# Fitting a minibinder to the helical face of CbpM

A glycine sits in one helix of the Flavobacterium chaperone modulator CbpM, leaving an opening where a side chain would normally stand. Beyond it runs a strip of valine, isoleucine and leucine, edged by polar residues. A three-helix minibinder is modeled against this surface.

Target sequence: MENTELIIVEVFCAEYRVEPALIEELNEFGLIDFVQTNGQNYIHSDHLRQIEKIIQFHNELNINKEGIEVILDLLERINTANQHAKYLQDKLRLYE

Starting binder: SKKKKRKKLLKKVLKKILIKDFGLSEEDAEEIADDFVDKFEDFFDPDDDEAFENFFQAFLLALLNQ

Modelled complex:
């Protein structure tokens, strides 16, 4: 059974010293997904590493949300192409 | 110019990384490297070298830390 943890968005913002308006903007744009229950928004702990990268891109490298989306899209395309190459490579091993 | 030459060099570096370290075909690596530059130019000032280098740096950090 997976260990899952929900973090209140306000707690995340305080811990990571992130403006709440930025997190709300990123969620509205679609870069960050909240879990919503009982009128509160949560961040799933499985997404923390990705969210930390998004915040770093925005706050440390001055990349806007549109640019961050481009980076994440290109990364997914690379991962997909890489997985396909590994699949073909594994199939070729069956004939060695 | 020095600025245009640097952007072209960084694009070549990206393509090489995608082929050597991520196993992409020449075609896929070229397409992604071209699109990286095209997308930068769509969303940022094409002549802003600092913005391009920051964008490239962010992308590489994300790529190598996956």
């Amino acid at each position: 059974m997976e260990n899952t943890e929900l973090i209140i968005v306000e707690v995340f913002c305080a811990e990571y010293r992130v403006e709440p308006a930025l997190i709300e903007e990123l969620n509205e744009f679609g870069l960050i997904d909240f879990v919503q229950t009982n009128g509160q928004n949560y961040i799933h702990s499985d997404h923390l590493r990705q969210i930390e990268k998004i915040i770093q891109f925005h706050n440390e490298l001055n990349i806007n949300k549109e640019g961050i989306e481009v980076i994440l899209d290109l990364l997914e395309r690379i991962n997909t192409a890489n997985q396909h190459a590994k699949y073909l490579q594994d199939k070729l091993r069956l004939y060695e | 110019s020095k600025k245009k030459k640097r952007k072209k060099l960084l694009k070549k570096v990206l393509k090489k990384i995608l082929i050597k370290d991520f196993g992409l075909s020449e075609e896929d690596a070229e397409e992604i490297a071209d699109d990286f530059v095209d997308k930068f130019e769509d969303f940022f000032d094409p002549d802003d070298d600092e913005a391009f280098e920051n964008f490239f740096q962010a992308f590489l950090l994300a790529l190598l830390n996956q």

All structures here are computed, so every effect on binding is a prediction rather than a measurement. Each mutant is made from the best design so far and compared with it. Substitutions are always in the binder.

## Around the target's I78

Binder L18 rests on the target's I78, L24 lies against A81 and N82, and G23 grazes N82 and A85. Does L18Q+G23P+L24F improve predicted binding, or is it a liability? It is a severe liability, leaving no reliable bound pose. A polar glutamine on a hydrophobic patch, a rigid proline in the loop and a bulkier neighbor could each be responsible.

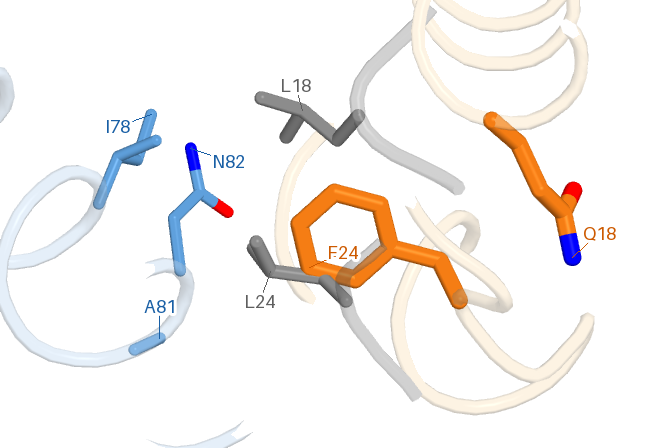
L18Q and L24F near target I78, A81 and N82, with old side chains gray, new ones orange and target residues blue. The close-ups each come from a single predicted structure, whose polar contacts are dashed; a bond that most other predictions lack is treated as absent in the text.

Binder F59 spans the target's I71, L74, L75 and I78, L63 shares the last two, and K2 has no lasting contact. After K2N+F59L+L63I, does predicted binding go down? Yes, sharply, and the model cannot place the binder with confidence. Reshaping two neighbors on the hydrophobic strip at once may spoil their joint fit.

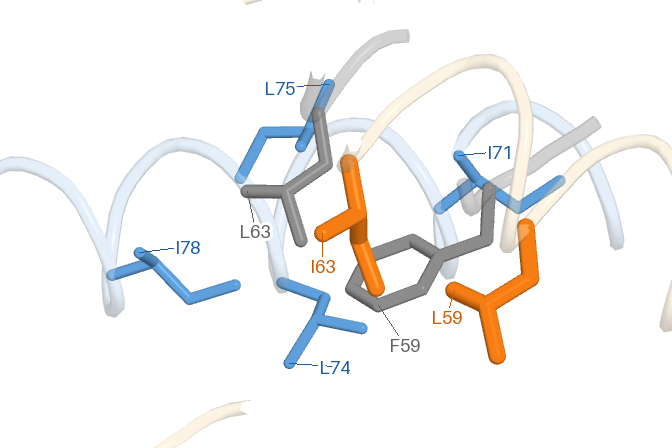
F59L and L63I beside target I71, L74, L75 and I78.

Toward the other end of the strip, binder F43 leans on the target's E66 and V70. Is F43L expected to engage the target more strongly? Yes, more strongly, and it is carried forward. Leucine keeps both partners, so an aromatic ring seems unnecessary here, and a smaller hydrophobic side chain may settle more easily.

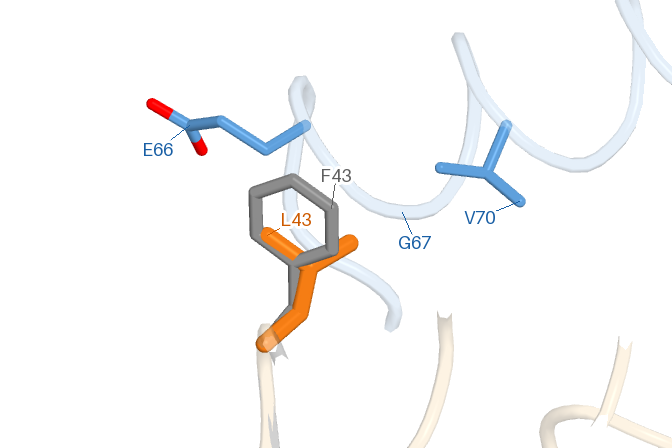
F43L next to target E66, G67 and V70.

Binder D21, in the first helix, makes no sustained contact with the target. Is D21F predicted to be a better binder, a worse one or equivalent? Much worse. The phenylalanine finds no target partner either, so the contacts do not explain the drop.

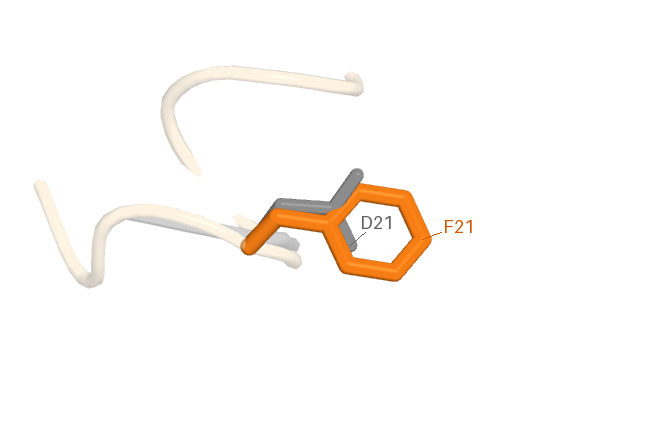
D21F, with no target residue near enough to draw.

## The surface around G67

Binder F55 covers the target's glycine, G67, along with I63, V70 and I71. Farther away, L24 meets target A81 and N82, and D28 brushes A81. In the model, does L24I+D28S+F55W help binding or hurt it? It hurts badly, and no dependable pose emerges. Tryptophan may be too large for the space over the glycine, though the other substitutions could also matter.

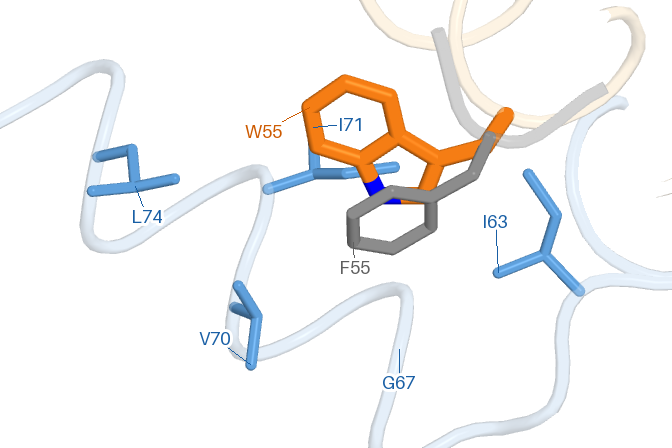
F55W laid onto the earlier design's pose, among target I63, G67, V70 and I71.

Binder F44 sits against the target's N64 and G67, while the binder's L61 has no regular partner. With F44Y+L61I, does computed binding fall? No, it rises, and both substitutions stay. Tyrosine adds a hydroxyl to the ring and hydrogen-bonds to both the side chain and backbone of target N64. Binder I61 now reaches target F57, and binder Q57 meets target L61. The polar and the hydrophobic gains could both contribute.

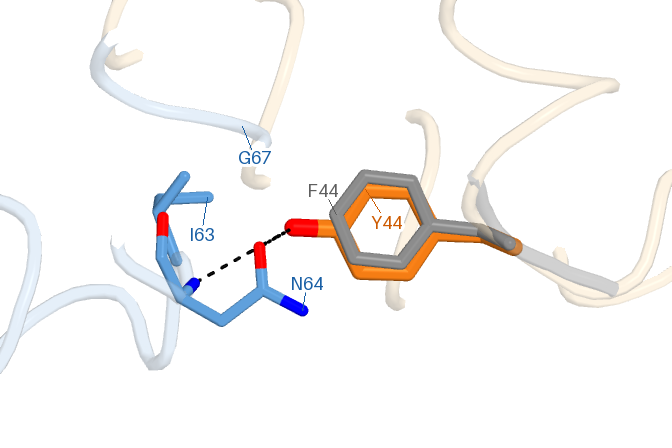
F44Y beside target I63, N64 and G67.

Together, binder F55 and F59 cover the target from I63 and G67 through to I78. Will F55V+F59L give a firmer predicted hold? No, a far weaker one, without a credible pose. Removing both rings at once probably leaves too little bulk to fill the center of the interface.

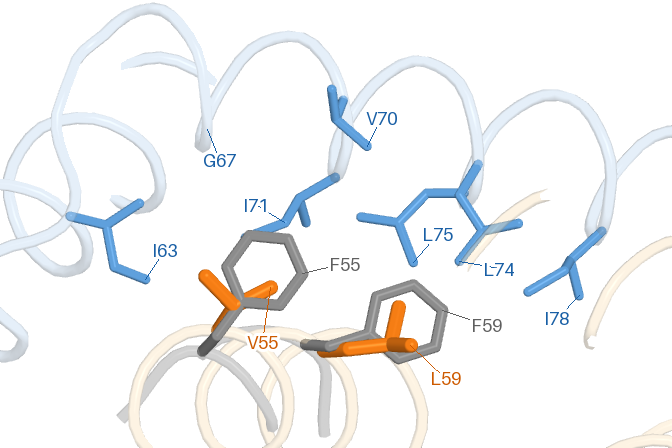
F55V and F59L over target I63, G67, V70, I71, L74, L75 and I78.

## The strip and its rim near K53

Binder F36 contacts the target's L74, and N65 only just reaches K53. How does the model rate F36L+N65S: better, worse or equivalent? Better, and the pair joins the best design so far. Leucine still contacts L74, while serine forms a hydrogen bond with K53, although binder F55 slips off target I63 and binder Q57 off target L61. The new bond is a plausible benefit, but neither substitution is tested alone.

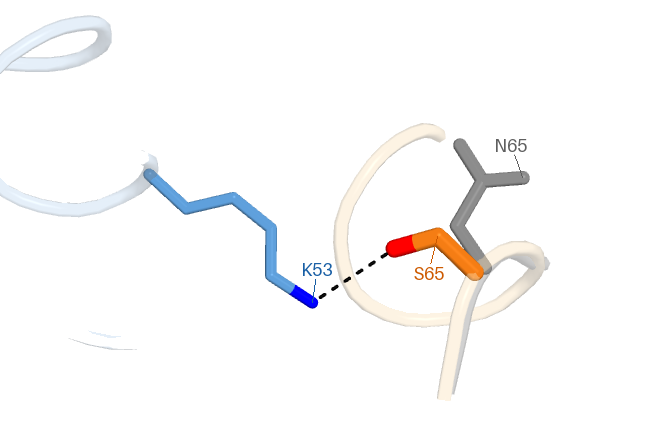
N65S beside target K53.

Binder Q57 now just skims the target's L61, and F59 still spans target I71, L74, L75 and I78. Is Q57L+F59Y a predicted improvement or a liability? A major liability, with no trustworthy pose. Tyrosine would push a hydroxyl among hydrophobic side chains that offer it no hydrogen bond, though Q57L may share the blame.

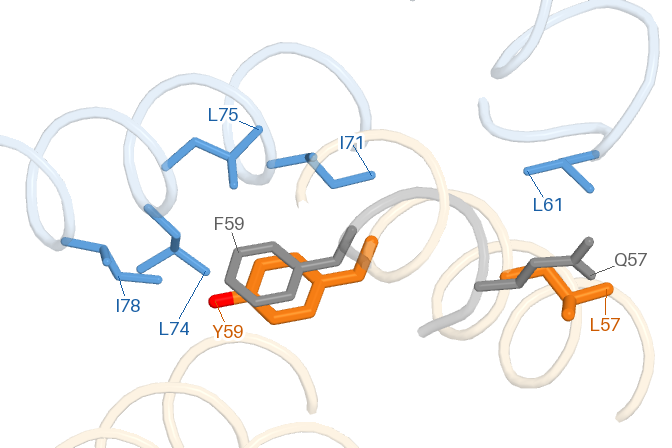
Q57L and F59Y near target L61, I71, L74, L75 and I78.

Binder L63 nestles against the target's L75 and I78, and S65 bonds to K53. Does L63W+S65Q lower modeled binding? Yes, greatly, and the binder's placement becomes uncertain. Tryptophan may crowd the strip, and the longer glutamine may be unable to reproduce serine's bond.

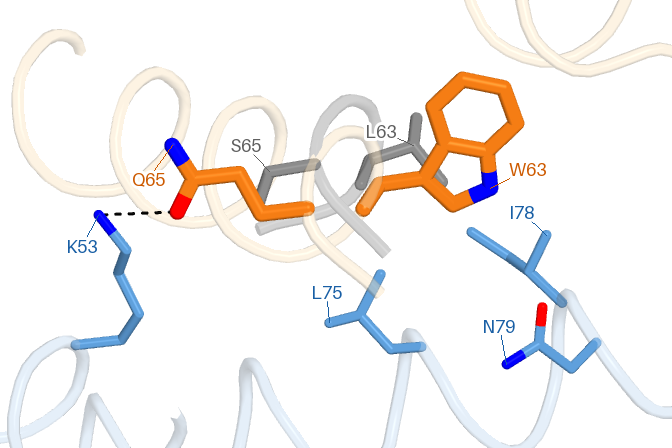
L63W and S65Q near target K53, L75, I78 and N79.

## The loop facing N82 and A85

Binder G23 lies at the edge of the target's N82 and A85, F59 covers I71, L74, L75 and I78, and K2 remains without a steady partner. Will K2N+G23L+F59L strengthen the predicted interaction? Yes, and all three substitutions are kept. L23 lightly touches target N82, A85, K86 and Q89, L59 retains only I71, and N2 stays unengaged. Elsewhere, binder Y44 gains target G67, F55 regains I63 and A58 meets I71, while binder A62 loses target F57. This suggests a small reseating of the binder. F59L also appeared in two mutants that fared badly, so its companions seem to matter.

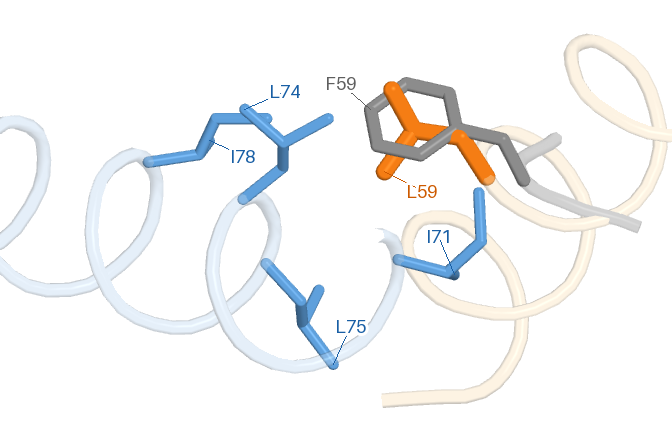
F59L against target I71, L74, L75 and I78.

Binder L23 makes only glancing contacts along the target, from N82 to Q89. Is the reversal L23G computed to be better, worse or equivalent? Far worse. Glycine no longer reaches K86 or Q89, and binder A58 and L59 both lose target I71. This single substitution shows that L23 matters in this design, perhaps by steadying the loop and with it the seating of the third helix.

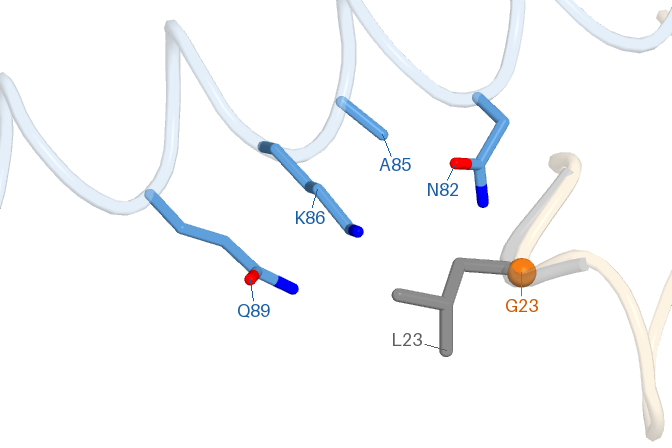
L23G facing target N82, A85, K86 and Q89.

Binder F22 presses on the target's I78 and N82 and makes a backbone hydrogen bond to N82, while K39 lies along V70. Does F22P+K39S aid predicted binding or harm it? It does great harm, and no convincing pose remains. Proline removes the ring and can distort the end of the helix, while serine lacks the long carbon chain that lysine can lay on valine. Either could account for the loss.

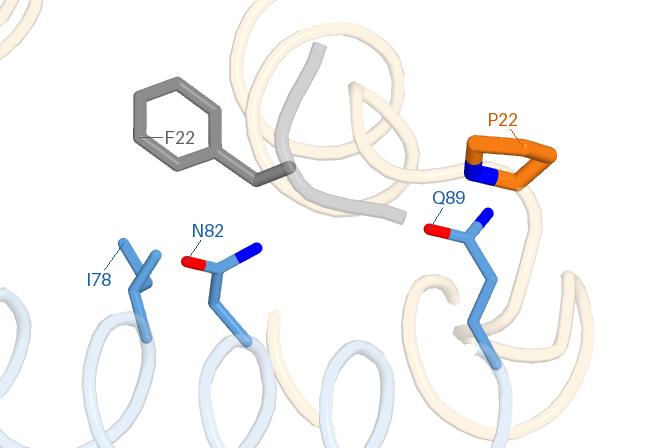
F22P laid onto the earlier design's pose, near target I78, N82 and Q89.

## The binder's first and third helices

Binder L10, K20 and D21 all lack persistent target contacts. After L10Q+K20Y+D21F, does expected binding drop? No, it stays about level, and the mutant is not adopted. None of the new side chains engages the target, though binder A58 loses target I71. D21F was costly by itself in an earlier design, so its effect appears to depend on the surrounding sequence.

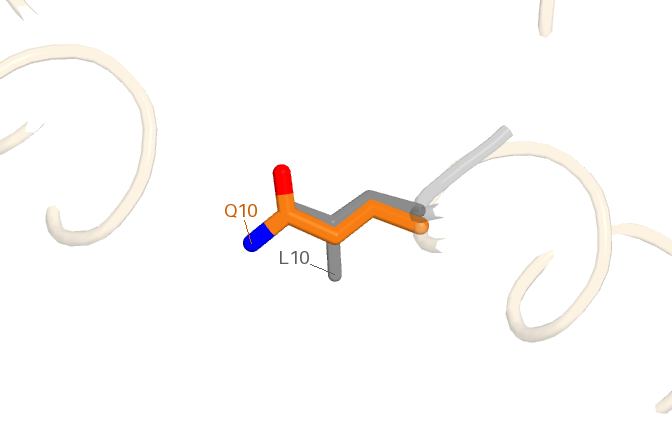
L10Q, with no target residue within drawing range.

In the third helix, binder F55 touches the target's I63, G67, V70 and I71. Is F55V alone predicted to grip more strongly? No, much less strongly. Valine keeps I63 and I71 but misses G67 and V70. Binder Y44 also loses target G67, and A58 and L59 lose I71, although L59 picks up L75. The phenyl ring probably fills the opening above the glycine in a way that short, branched valine cannot.

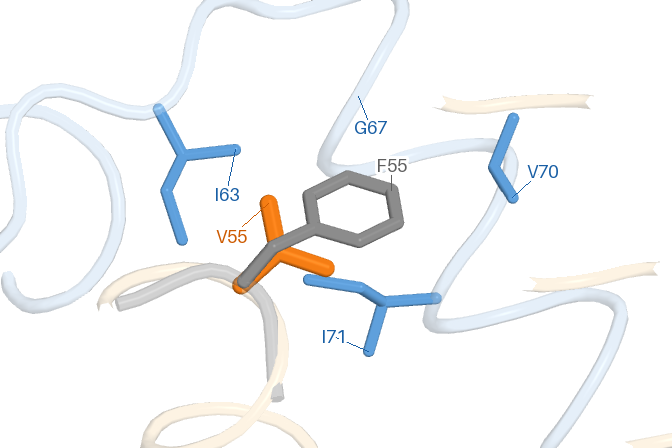
F55V among target I63, G67, V70 and I71.

Neither binder D21 nor L60 holds a steady contact with the target. Does D21F+L60V come out better, worse or equivalent in predicted binding? About equivalent, so the best design so far stands. Both positions remain unengaged, and again a ring at position 21 brings no evident benefit.

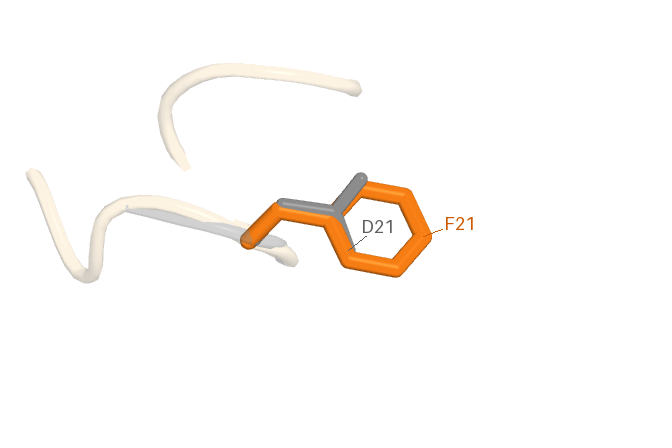
D21F, with no target residue close enough to show.

## What the target wants

The best design overall carries K2N+G23L+F36L+F43L+F44Y+F59L+L61I+N65S. It has a confidently modeled interface and is predicted to bind far better than the starting design.

Final binder: SNKKKRKKLLKKVLKKILIKDFLLSEEDAEEIADDLVDKFEDLYDPDDDEAFENFFQALLIALLSQ

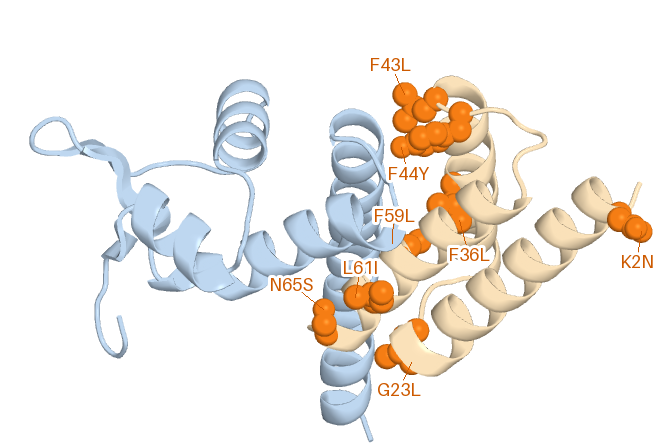
The whole final complex, with the target pale blue, the binder pale orange and side chains that differ from the start as orange spheres.

The predictions favor a closely fitted hydrophobic center. Phenylalanine at binder position 55 covers the target's G67 and its neighbors, while binder L36, L59, A62 and L63 line target I71, L74, L75 and I78. Binder L18, F22 and I32 also gather on I78, and I61 meets target F57. Leucine is preferred to phenylalanine at binder position 43, and to glycine at 23 in the final design.

At the rim, the favored design has polar side chains with specific partners: binder Y44 with target N64, S65 with K53, Q66 with N79, and D35 in a salt bridge with R77. The last two are present from the start and are never varied.

The clearest predicted thing to avoid is shrinking binder F55 to valine. Tryptophan at 55 or 63, tyrosine at 59 and proline at 22 or 23 also look risky, though each is seen only alongside other substitutions. Aromatic rings at binder positions that do not reach the target bring no predicted gain.